A nanobody against sporulation protein YqfC

The starting design is a 115-residue nanobody (VHH) that lies across strands of its target, sporulation protein YqfC from Ferroacidibacillus organovorans. All structures and changes in binding described here are computed, and none has been confirmed by experiment.

Target sequence: MRRTWRERTERFAGDVLQIPKDTLSRLPRVTLIKDMQAVVENYTGIRSYGSQEICIAFVDQELVLQGEGMEIRSIYPEEIVIEGRILATAWRN

Starting nanobody: QVQLQESGGGLVQPGGSLRLSCAASGSISSFNRIGWYRQPPGKQREWVATILSNGIILYADSVKGRFAISRDNAKNTVYLQMNDLKPEDTAVYYCNAGRGSDNSWGQGTQVTVSS

The two are predicted to dock like this:
Amino acid sequence: MRRTWRERTERFAGDVLQIPKDTLSRLPRVTLIKDMQAVVENYTGIRSYGSQEICIAFVDQELVLQGEGMEIRSIYPEEIVIEGRILATAWRN
Amino acid sequence: QVQLQESGGGLVQPGGSLRLSCAASGSISSFNRIGWYRQPPGKQREWVATILSNGIILYADSVKGRFAISRDNAKNTVYLQMNDLKPEDTAVYYCNAGRGSDNSWGQGTQVTVSS
Repeated sequence: MRRTWRERTERFAGDVLQIPKDTLSRLPRVTLIKDMQAVVENYTGIRSYGSQEICIAFVDQELVLQGEGMEIRSIYPEEIVIEGRILATAWRN
Repeated sequence: QVQLQESGGGLVQPGGSLRLSCAASGSISSFNRIGWYRQPPGKQREWVATILSNGIILYADSVKGRFAISRDNAKNTVYLQMNDLKPEDTAVYYCNAGRGSDNSWGQGTQVTVSS
């Protein structure tokens, strides 16, 4: 399931945006379903965790999720799934 | 490369307890995350619990209140205390440790909960 989603995303982006597939598989990636779910891929760590703010580390950046009642639903080596009310996302170096 | 070895699995009756151990061949303090996963018969591997380098501990909903993850840095070992075991907890349990994009899996230990 997760491998299939990654493979589809990589092929679609590579074909449409003309970005090499190997590059896309290593990039930080956040997939949002409205304000309800975030799937975070290619992370290196979880910097902080709370119901109103979650900070996810990447190689050269971090992702800040702000919201209400947020929870990490699963942690896999390839991805983190976050659910709750996600109000904002921001990248910082 | 760090090698991980799980132990402590076995056969237990519903309501019983087991403690799993994951021994690492190197320092566990160098990992960003160490976690437990399980693969029930005929199903995909699923997340159980994670301990982060900063001490944050997270559990899957199905095990909250029944399982407790801990670590002993001096022994390079991570534990999973499993209480109030249920038949649906039957699975091969795996340890995974990661630093950045690199990670290592153990070979697994069988837990069987049956009356």

Residues are numbered sequentially along each chain, without an antibody numbering scheme. The nanobody's framework covers the target's strand from Arg73 to Tyr76, with Tyr37 and Trp47 providing both packing and hydrogen bonds. CDR2 lies along the target's Ile46 to Tyr49 and reaches Ile75. Arg33 of CDR1 rests on the target's Tyr43, while Asn103 of CDR3 and framework Trp105 meet its Pro77. The binder's Asp61 forms a salt bridge with the target's Arg73 but also sits near the like-charged Glu71.

Each round makes one edit to the parent, meaning the best design so far, which at first is the starting design.

Round 1. Here is what G100K is predicted to do to this binder: it lowers affinity sharply. In the parent, Gly100 of CDR3 only grazes the target's Tyr43 and Thr44. The lysine variant has no reliable pose, so its contacts cannot be read. A long, charged side chain may not fit here, or the loop may need the backbone freedom of glycine. The parent is kept.

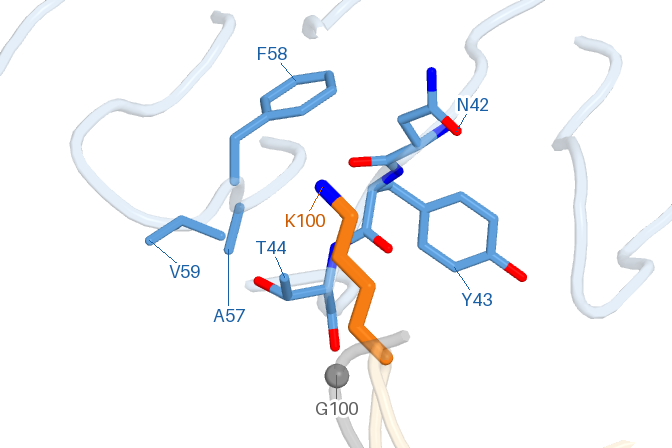
G100K laid onto the parent's pose near the target's Tyr43 and Thr44, with the old side chain in gray, the new one in orange and target residues in blue. In every panel, a dashed line is a polar contact in that particular model; the description keeps to bonds found in a majority of the models.

Round 2. The computed outcome of N103W for engagement of the target is an improvement. Asn103 of CDR3 packs against the target's Pro77, and tryptophan extends that contact to Glu78. The binder's Arg33 also gains a hydrogen bond to the backbone of the target's Thr44. A broad aromatic ring suits the nonpolar ring of proline and the carbon stem of glutamate, which probably accounts for some of the gain. The N103W variant becomes the parent.

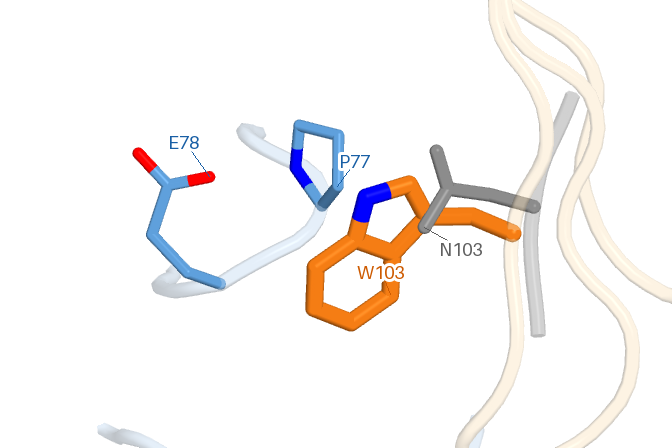
N103W beside the target's Pro77 and Glu78.

Round 3. With I56Y, affinity for the target is predicted to stay about where it is. Ile56 of CDR2 lightly brushes the target's Tyr49 in this parent, whereas tyrosine packs against both Ser48 and Tyr49. Elsewhere, the binder's Arg33 gains a hydrogen bond to the target's Tyr43, and its Leu58 reaches Ile72. The added contacts bring no clear benefit, and the edit is not carried forward.

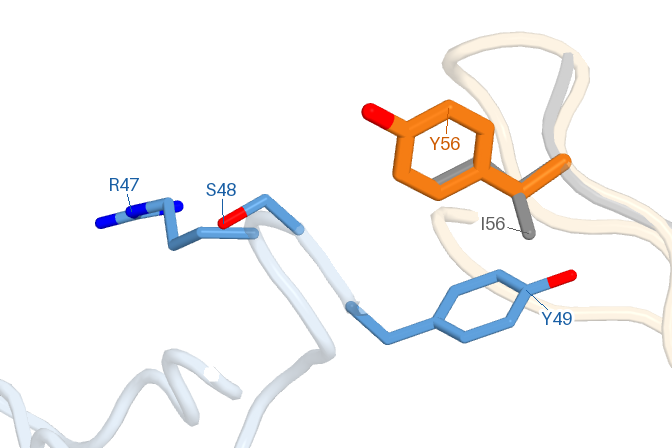
I56Y alongside the target's Arg47, Ser48 and Tyr49.

Round 4. Flag on R33K: a predicted loss of affinity. Arg33 of CDR1 packs on the target's Tyr43 and hydrogen-bonds to the Thr44 backbone. Lysine packs on both residues but bonds to the backbone of Pro77 instead, and the binder's Trp103 loses touch with the target's Glu78. Since the charge is unchanged, the result suggests that arginine's reach and flat, hydrogen-bonding tip matter here. Arg33 stays.

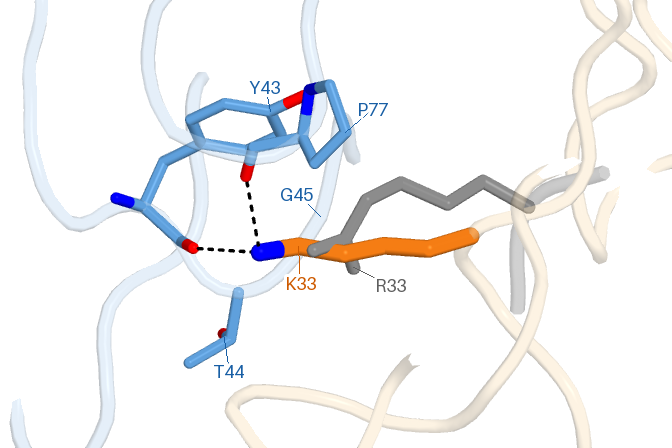
R33K among the target's Tyr43, Thr44, Gly45 and Pro77.

Round 5. What G100P does, in the prediction, is reduce binding. Proline packs against the target's Thr44, which glycine only skims, and the surrounding contacts rearrange. The binder's Arg33 and Trp103 make new contacts with the target's Pro77, and its Asn54 bonds to the Ile46 backbone. However, Arg33 loses its bond to Thr44 and Trp103 leaves Glu78. The rigid proline may force CDR3 into a less suitable shape. The parent stands.

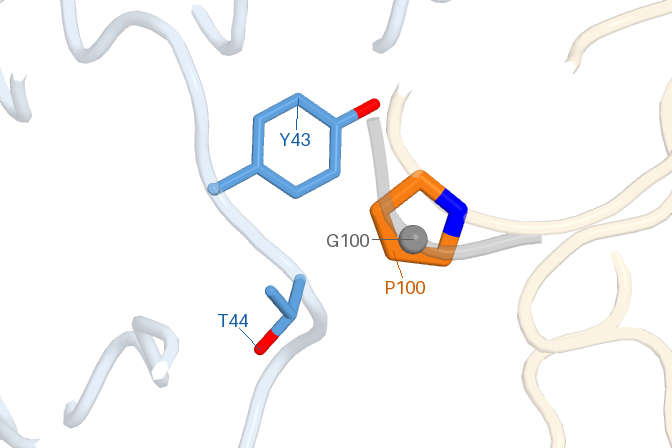
G100P near the target's Tyr43 and Thr44, with the old binder laid onto the new pose.

Round 6. The N96V mutant is expected to bind the target about as well as the parent does. Asn96, at the base of CDR3, packs on the target's Pro77, while valine makes no lasting contact. The binder's Tyr37 also loses Pro77, and its Trp103 exchanges Glu78 for Tyr43. In return, the binder's Leu58 meets the target's Ile72 and its Lys64 forms a salt bridge with Glu71. These changes may roughly cancel, and the edit is not adopted.

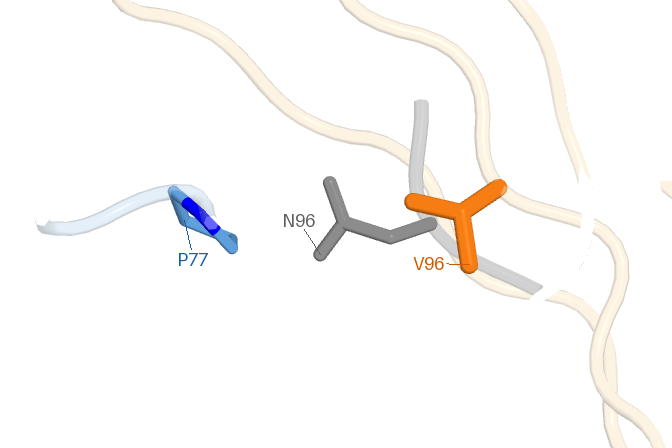
N96V next to the target's Pro77.

Round 7. R33N is predicted to lower this binder's affinity. Where arginine packs on the target's Tyr43 and bonds to the Thr44 backbone, asparagine keeps only a faint touch on Tyr43. The binder's Tyr37 and Trp103 also lose their contacts with the target's Pro77 and Glu78, respectively. Asparagine can donate hydrogen bonds, but it appears too short to do arginine's job. The parent is unchanged.

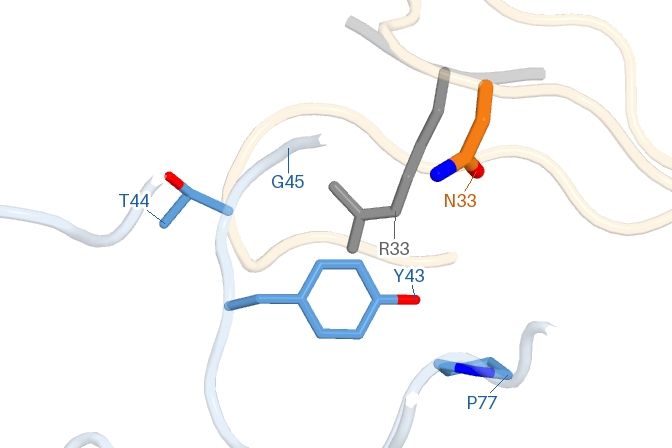
R33N with the target's Tyr43, Thr44, Gly45 and Pro77.

Round 8. For I56T, the modelled outcome is essentially no change in engagement of the target. Threonine gives up isoleucine's slight contact with the target's Tyr49 and finds no stable replacement. The binder's Leu58 gains packing on the target's Ile72, while its Asn54 loses a bond to the Arg47 backbone. Both a larger aromatic and a smaller polar residue are tolerated, so position 56 seems to contribute little in this parent. Ile56 is kept.

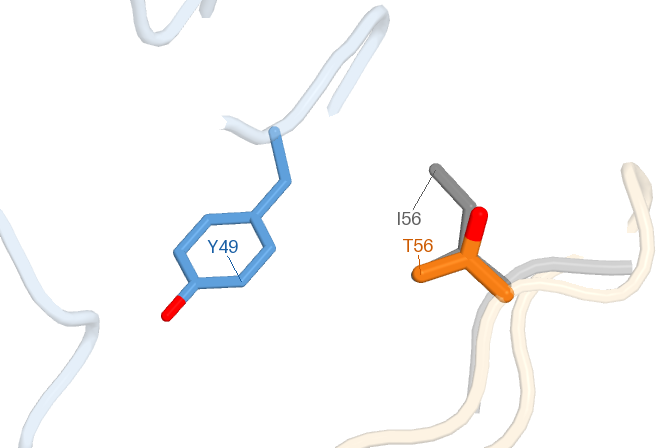
I56T near the target's Tyr49.

Round 9. In the event of G100S, predicted affinity falls steeply. Serine packs on the target's Thr44 more closely than glycine does, and the binder's Leu58 picks up Ile72. But the binder's Arg33 loses both its packing on Tyr43 and its bond to the Thr44 backbone. Lysine, proline and even small serine all fare worse than glycine, which suggests that this spot needs an absent side chain or a backbone shape that glycine adopts most easily. Gly100 stays.

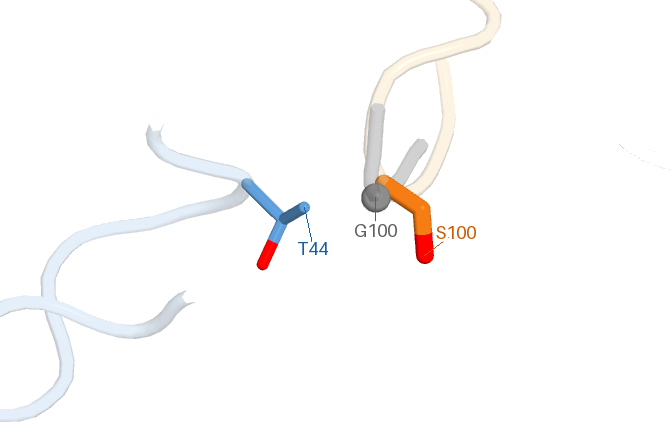
G100S by the target's Thr44, with the old binder laid onto the new pose.

Round 10. Flag on N32G: a large predicted loss of affinity. In the parent, Asn32 of CDR1 hydrogen-bonds to the backbone of the target's Thr44. The glycine variant does not settle into a dependable pose, so any explanation is tentative. Removing the side chain may both cost that contact and loosen the loop that holds the binder's Arg33. The edit is dropped.

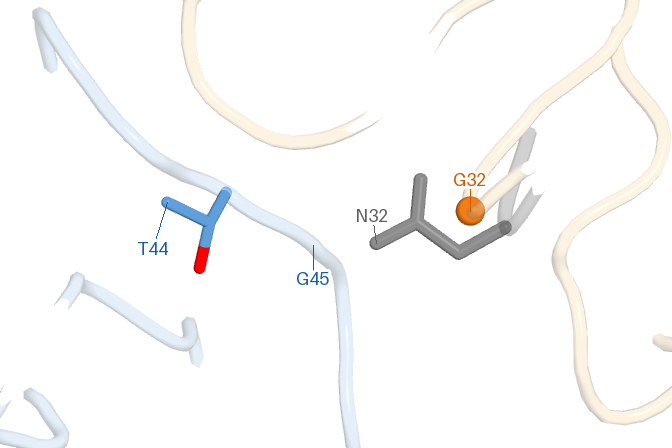
N32G laid onto the parent's pose, near the target's Thr44 and Gly45.

Round 11. The predicted effect of N32R is weaker binding. Arginine still hydrogen-bonds to the target's Thr44, though asparagine's bond to the backbone is not reproduced. The pose shifts, and the binder's Trp103 comes away from the target's Glu78. The longer side chain may be accommodated only by moving the nanobody. Asn32 is retained.

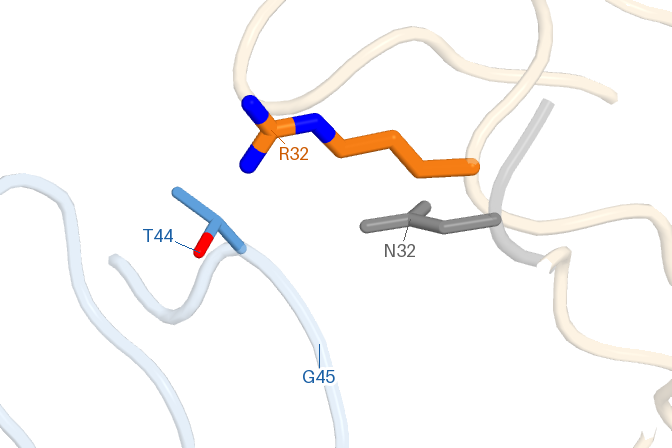
N32R beside the target's Thr44 and Gly45.

Round 12. The L52F mutant is expected to bind the target much more tightly than the parent. Leu52 of CDR2 packs only on the target's Ile46, whereas phenylalanine covers Gly45, Ile46 and Ile75. The ring probably fills a nonpolar space between the two strands, where the target's glycine leaves room for a flat group. Nearby, the binder's Ile56 gains packing on Ile46, and its Asn54 moves its hydrogen bond from the backbone of Arg47 to that of Ile46. The binder's Asn32 now packs on Thr44 instead of bonding to it. The new parent carries L52F/N103W.

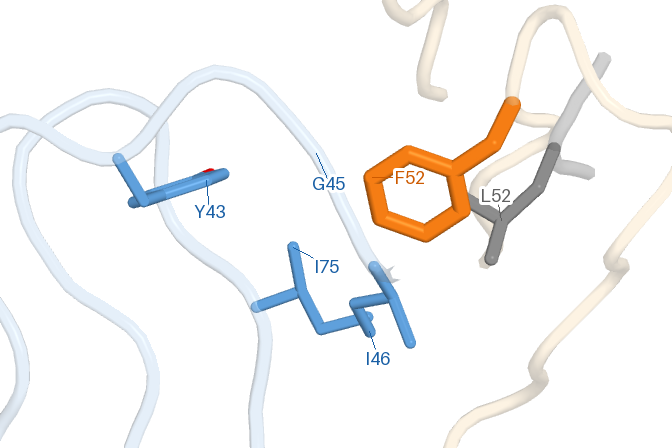
L52F among the target's Tyr43, Gly45, Ile46 and Ile75.

Round 13. Here is what N96V is predicted to do to the new parent: it lowers affinity greatly. Valine retains only a marginal contact with the target's Pro77, against which asparagine packs. Further along CDR3, Ser101 loses its packing on the target's Asn42, and Asp102 loses its salt bridge with Arg26. The same edit is about neutral in round 6, so its effect depends on the rest of the design. With Phe52 present, Asn96 may support a loop arrangement that makes these outer contacts. The parent is kept.

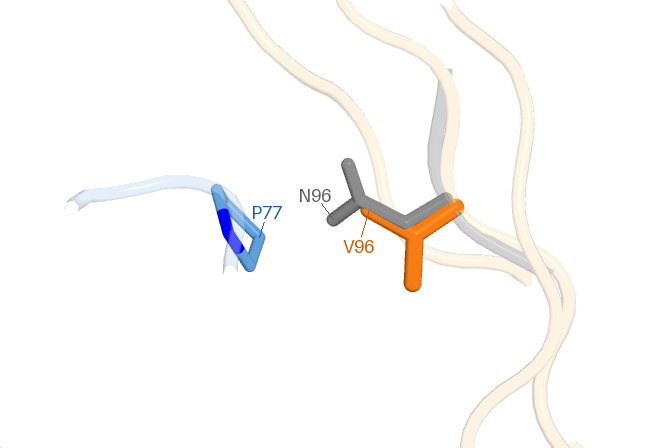
N96V close to the target's Pro77.

Round 14. The computed outcome of R33Y is a large loss in engagement of the target. In this parent, Arg33 packs on the target's Tyr43 and Thr44 and bonds to the Thr44 backbone. No trustworthy pose emerges for tyrosine, so contacts cannot explain the result directly. Taken with lysine and asparagine, it suggests that the site prefers arginine's combination of length, flexibility and hydrogen-bond donors. Arg33 stays.

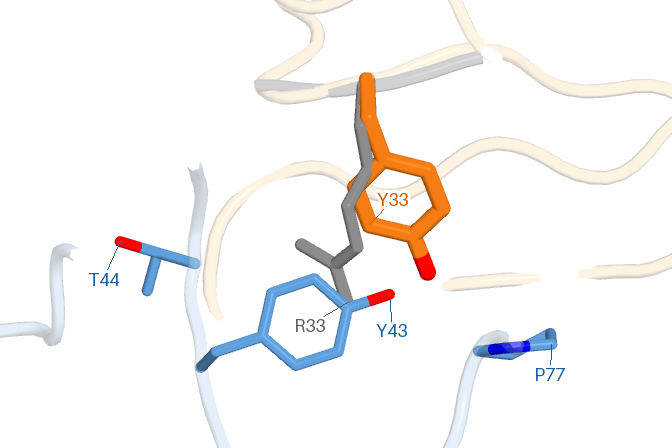
R33Y laid onto the parent's pose, with the target's Tyr43, Thr44 and Pro77.

Round 15. With N32F, affinity for the target is expected to decrease. Phenylalanine packs on the target's Thr44, as asparagine does in this parent. The neighbouring Arg33, however, gives up its bond to the Thr44 backbone for new contacts with the target's Tyr43 and Pro77, and the binder's Ser101 loses Asn42. Glycine, arginine and phenylalanine all fall short at position 32, so a modest polar side chain may be what best keeps CDR1 in place. The edit is not carried forward.

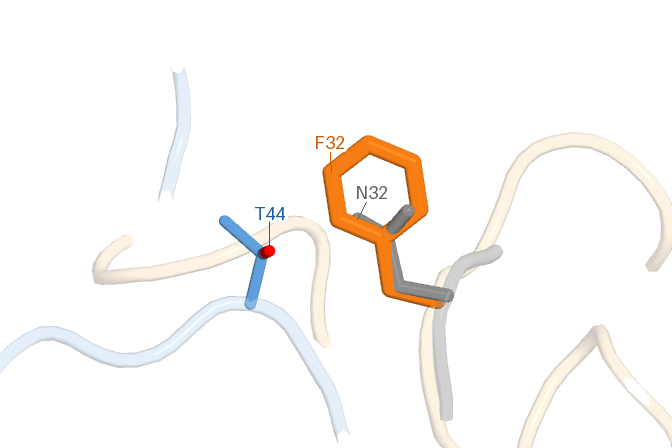
N32F against the target's Thr44.

Round 16. Flag on W103V: a severe drop in predicted affinity. Tryptophan packs on the target's Pro77 and Glu78, while valine holds no consistent contact. The losses extend across the interface: the binder's Trp47 loses its backbone hydrogen bond with the target's Tyr76, Ile56 leaves Tyr49, and Ser101 leaves Asn42. Together with round 2, this implies that the position needs size and reach, and that being hydrophobic is not enough. Trp103 is retained.

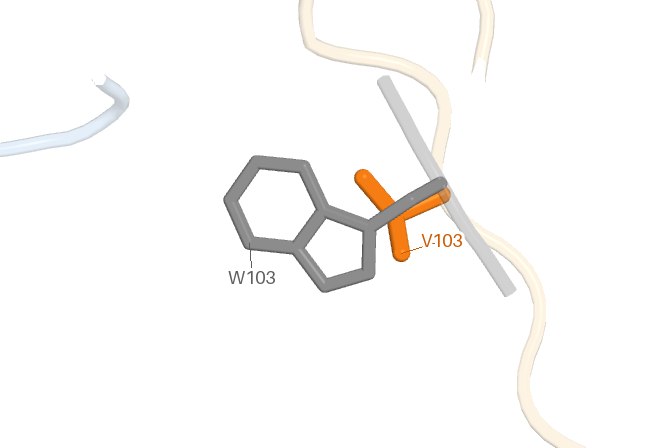
W103V with the old binder laid onto the new pose, where no target residue is close enough to be drawn.

Round 17. What N54D does, according to the model, is reduce binding. Asn54 of CDR2 hydrogen-bonds to the backbone of the target's Ile46, whereas aspartate only grazes Ile46 and Arg47. The two side chains are similar in shape, but aspartate lacks the amide that can donate to a backbone carbonyl, which is a likely cause of the loss. It forms no salt bridge with Arg47 to compensate. The parent stands.

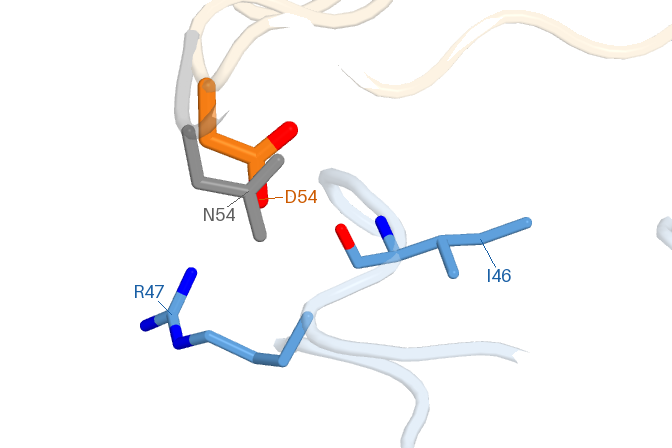
N54D near the target's Ile46 and Arg47.

The best design overall is L52F/N103W, from round 12. It is predicted to bind far better than the starting design, and its interface is modelled with confidence.

Final nanobody: QVQLQESGGGLVQPGGSLRLSCAASGSISSFNRIGWYRQPPGKQREWVATIFSNGIILYADSVKGRFAISRDNAKNTVYLQMNDLKPEDTAVYYCNAGRGSDWSWGQGTQVTVSS

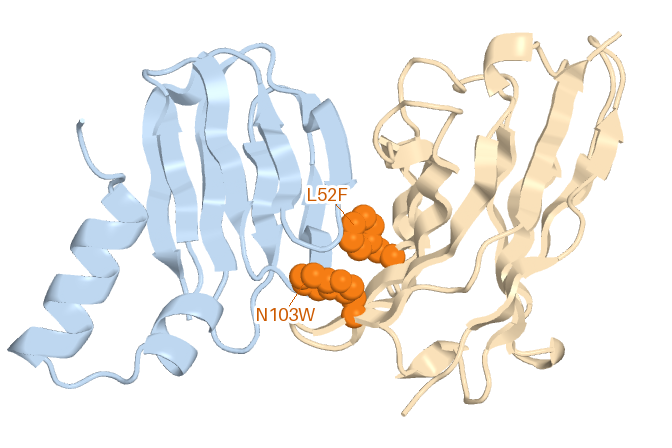
The whole final complex, with the target in pale blue, the binder in pale orange and the side chains changed by L52F/N103W as orange spheres.

Against this target, the predictions favor large aromatic side chains at two binder positions. Phe52 spans the target's Gly45, Ile46 and Ile75, and Trp103 covers its Pro77 and Glu78. Between them, the binder's Tyr37, Trp47, Thr50, Leu58 and Trp105 pack along the target's Ile72 to Pro77. These residues are never edited, so their role is inferred from contacts alone.

The predictions also favor polar side chains that reach the target's backbone, with Arg33 bonding to Thr44 and Asn54 to Ile46. They favor keeping the binder's Asn32 and Gly100, along with Asn96 once Phe52 is present, probably because these residues help position the loops. Binder position 56 accepts varied side chains, at least while position 52 is leucine.

The changes to avoid are adding a side chain at binder position 100, replacing Arg33 even with lysine, removing or enlarging the side chain at 32, placing an acid at 54 and shrinking Trp103. Extra contacts alone do not ensure better predicted binding, and an edit that is harmless in one parent can be costly in another.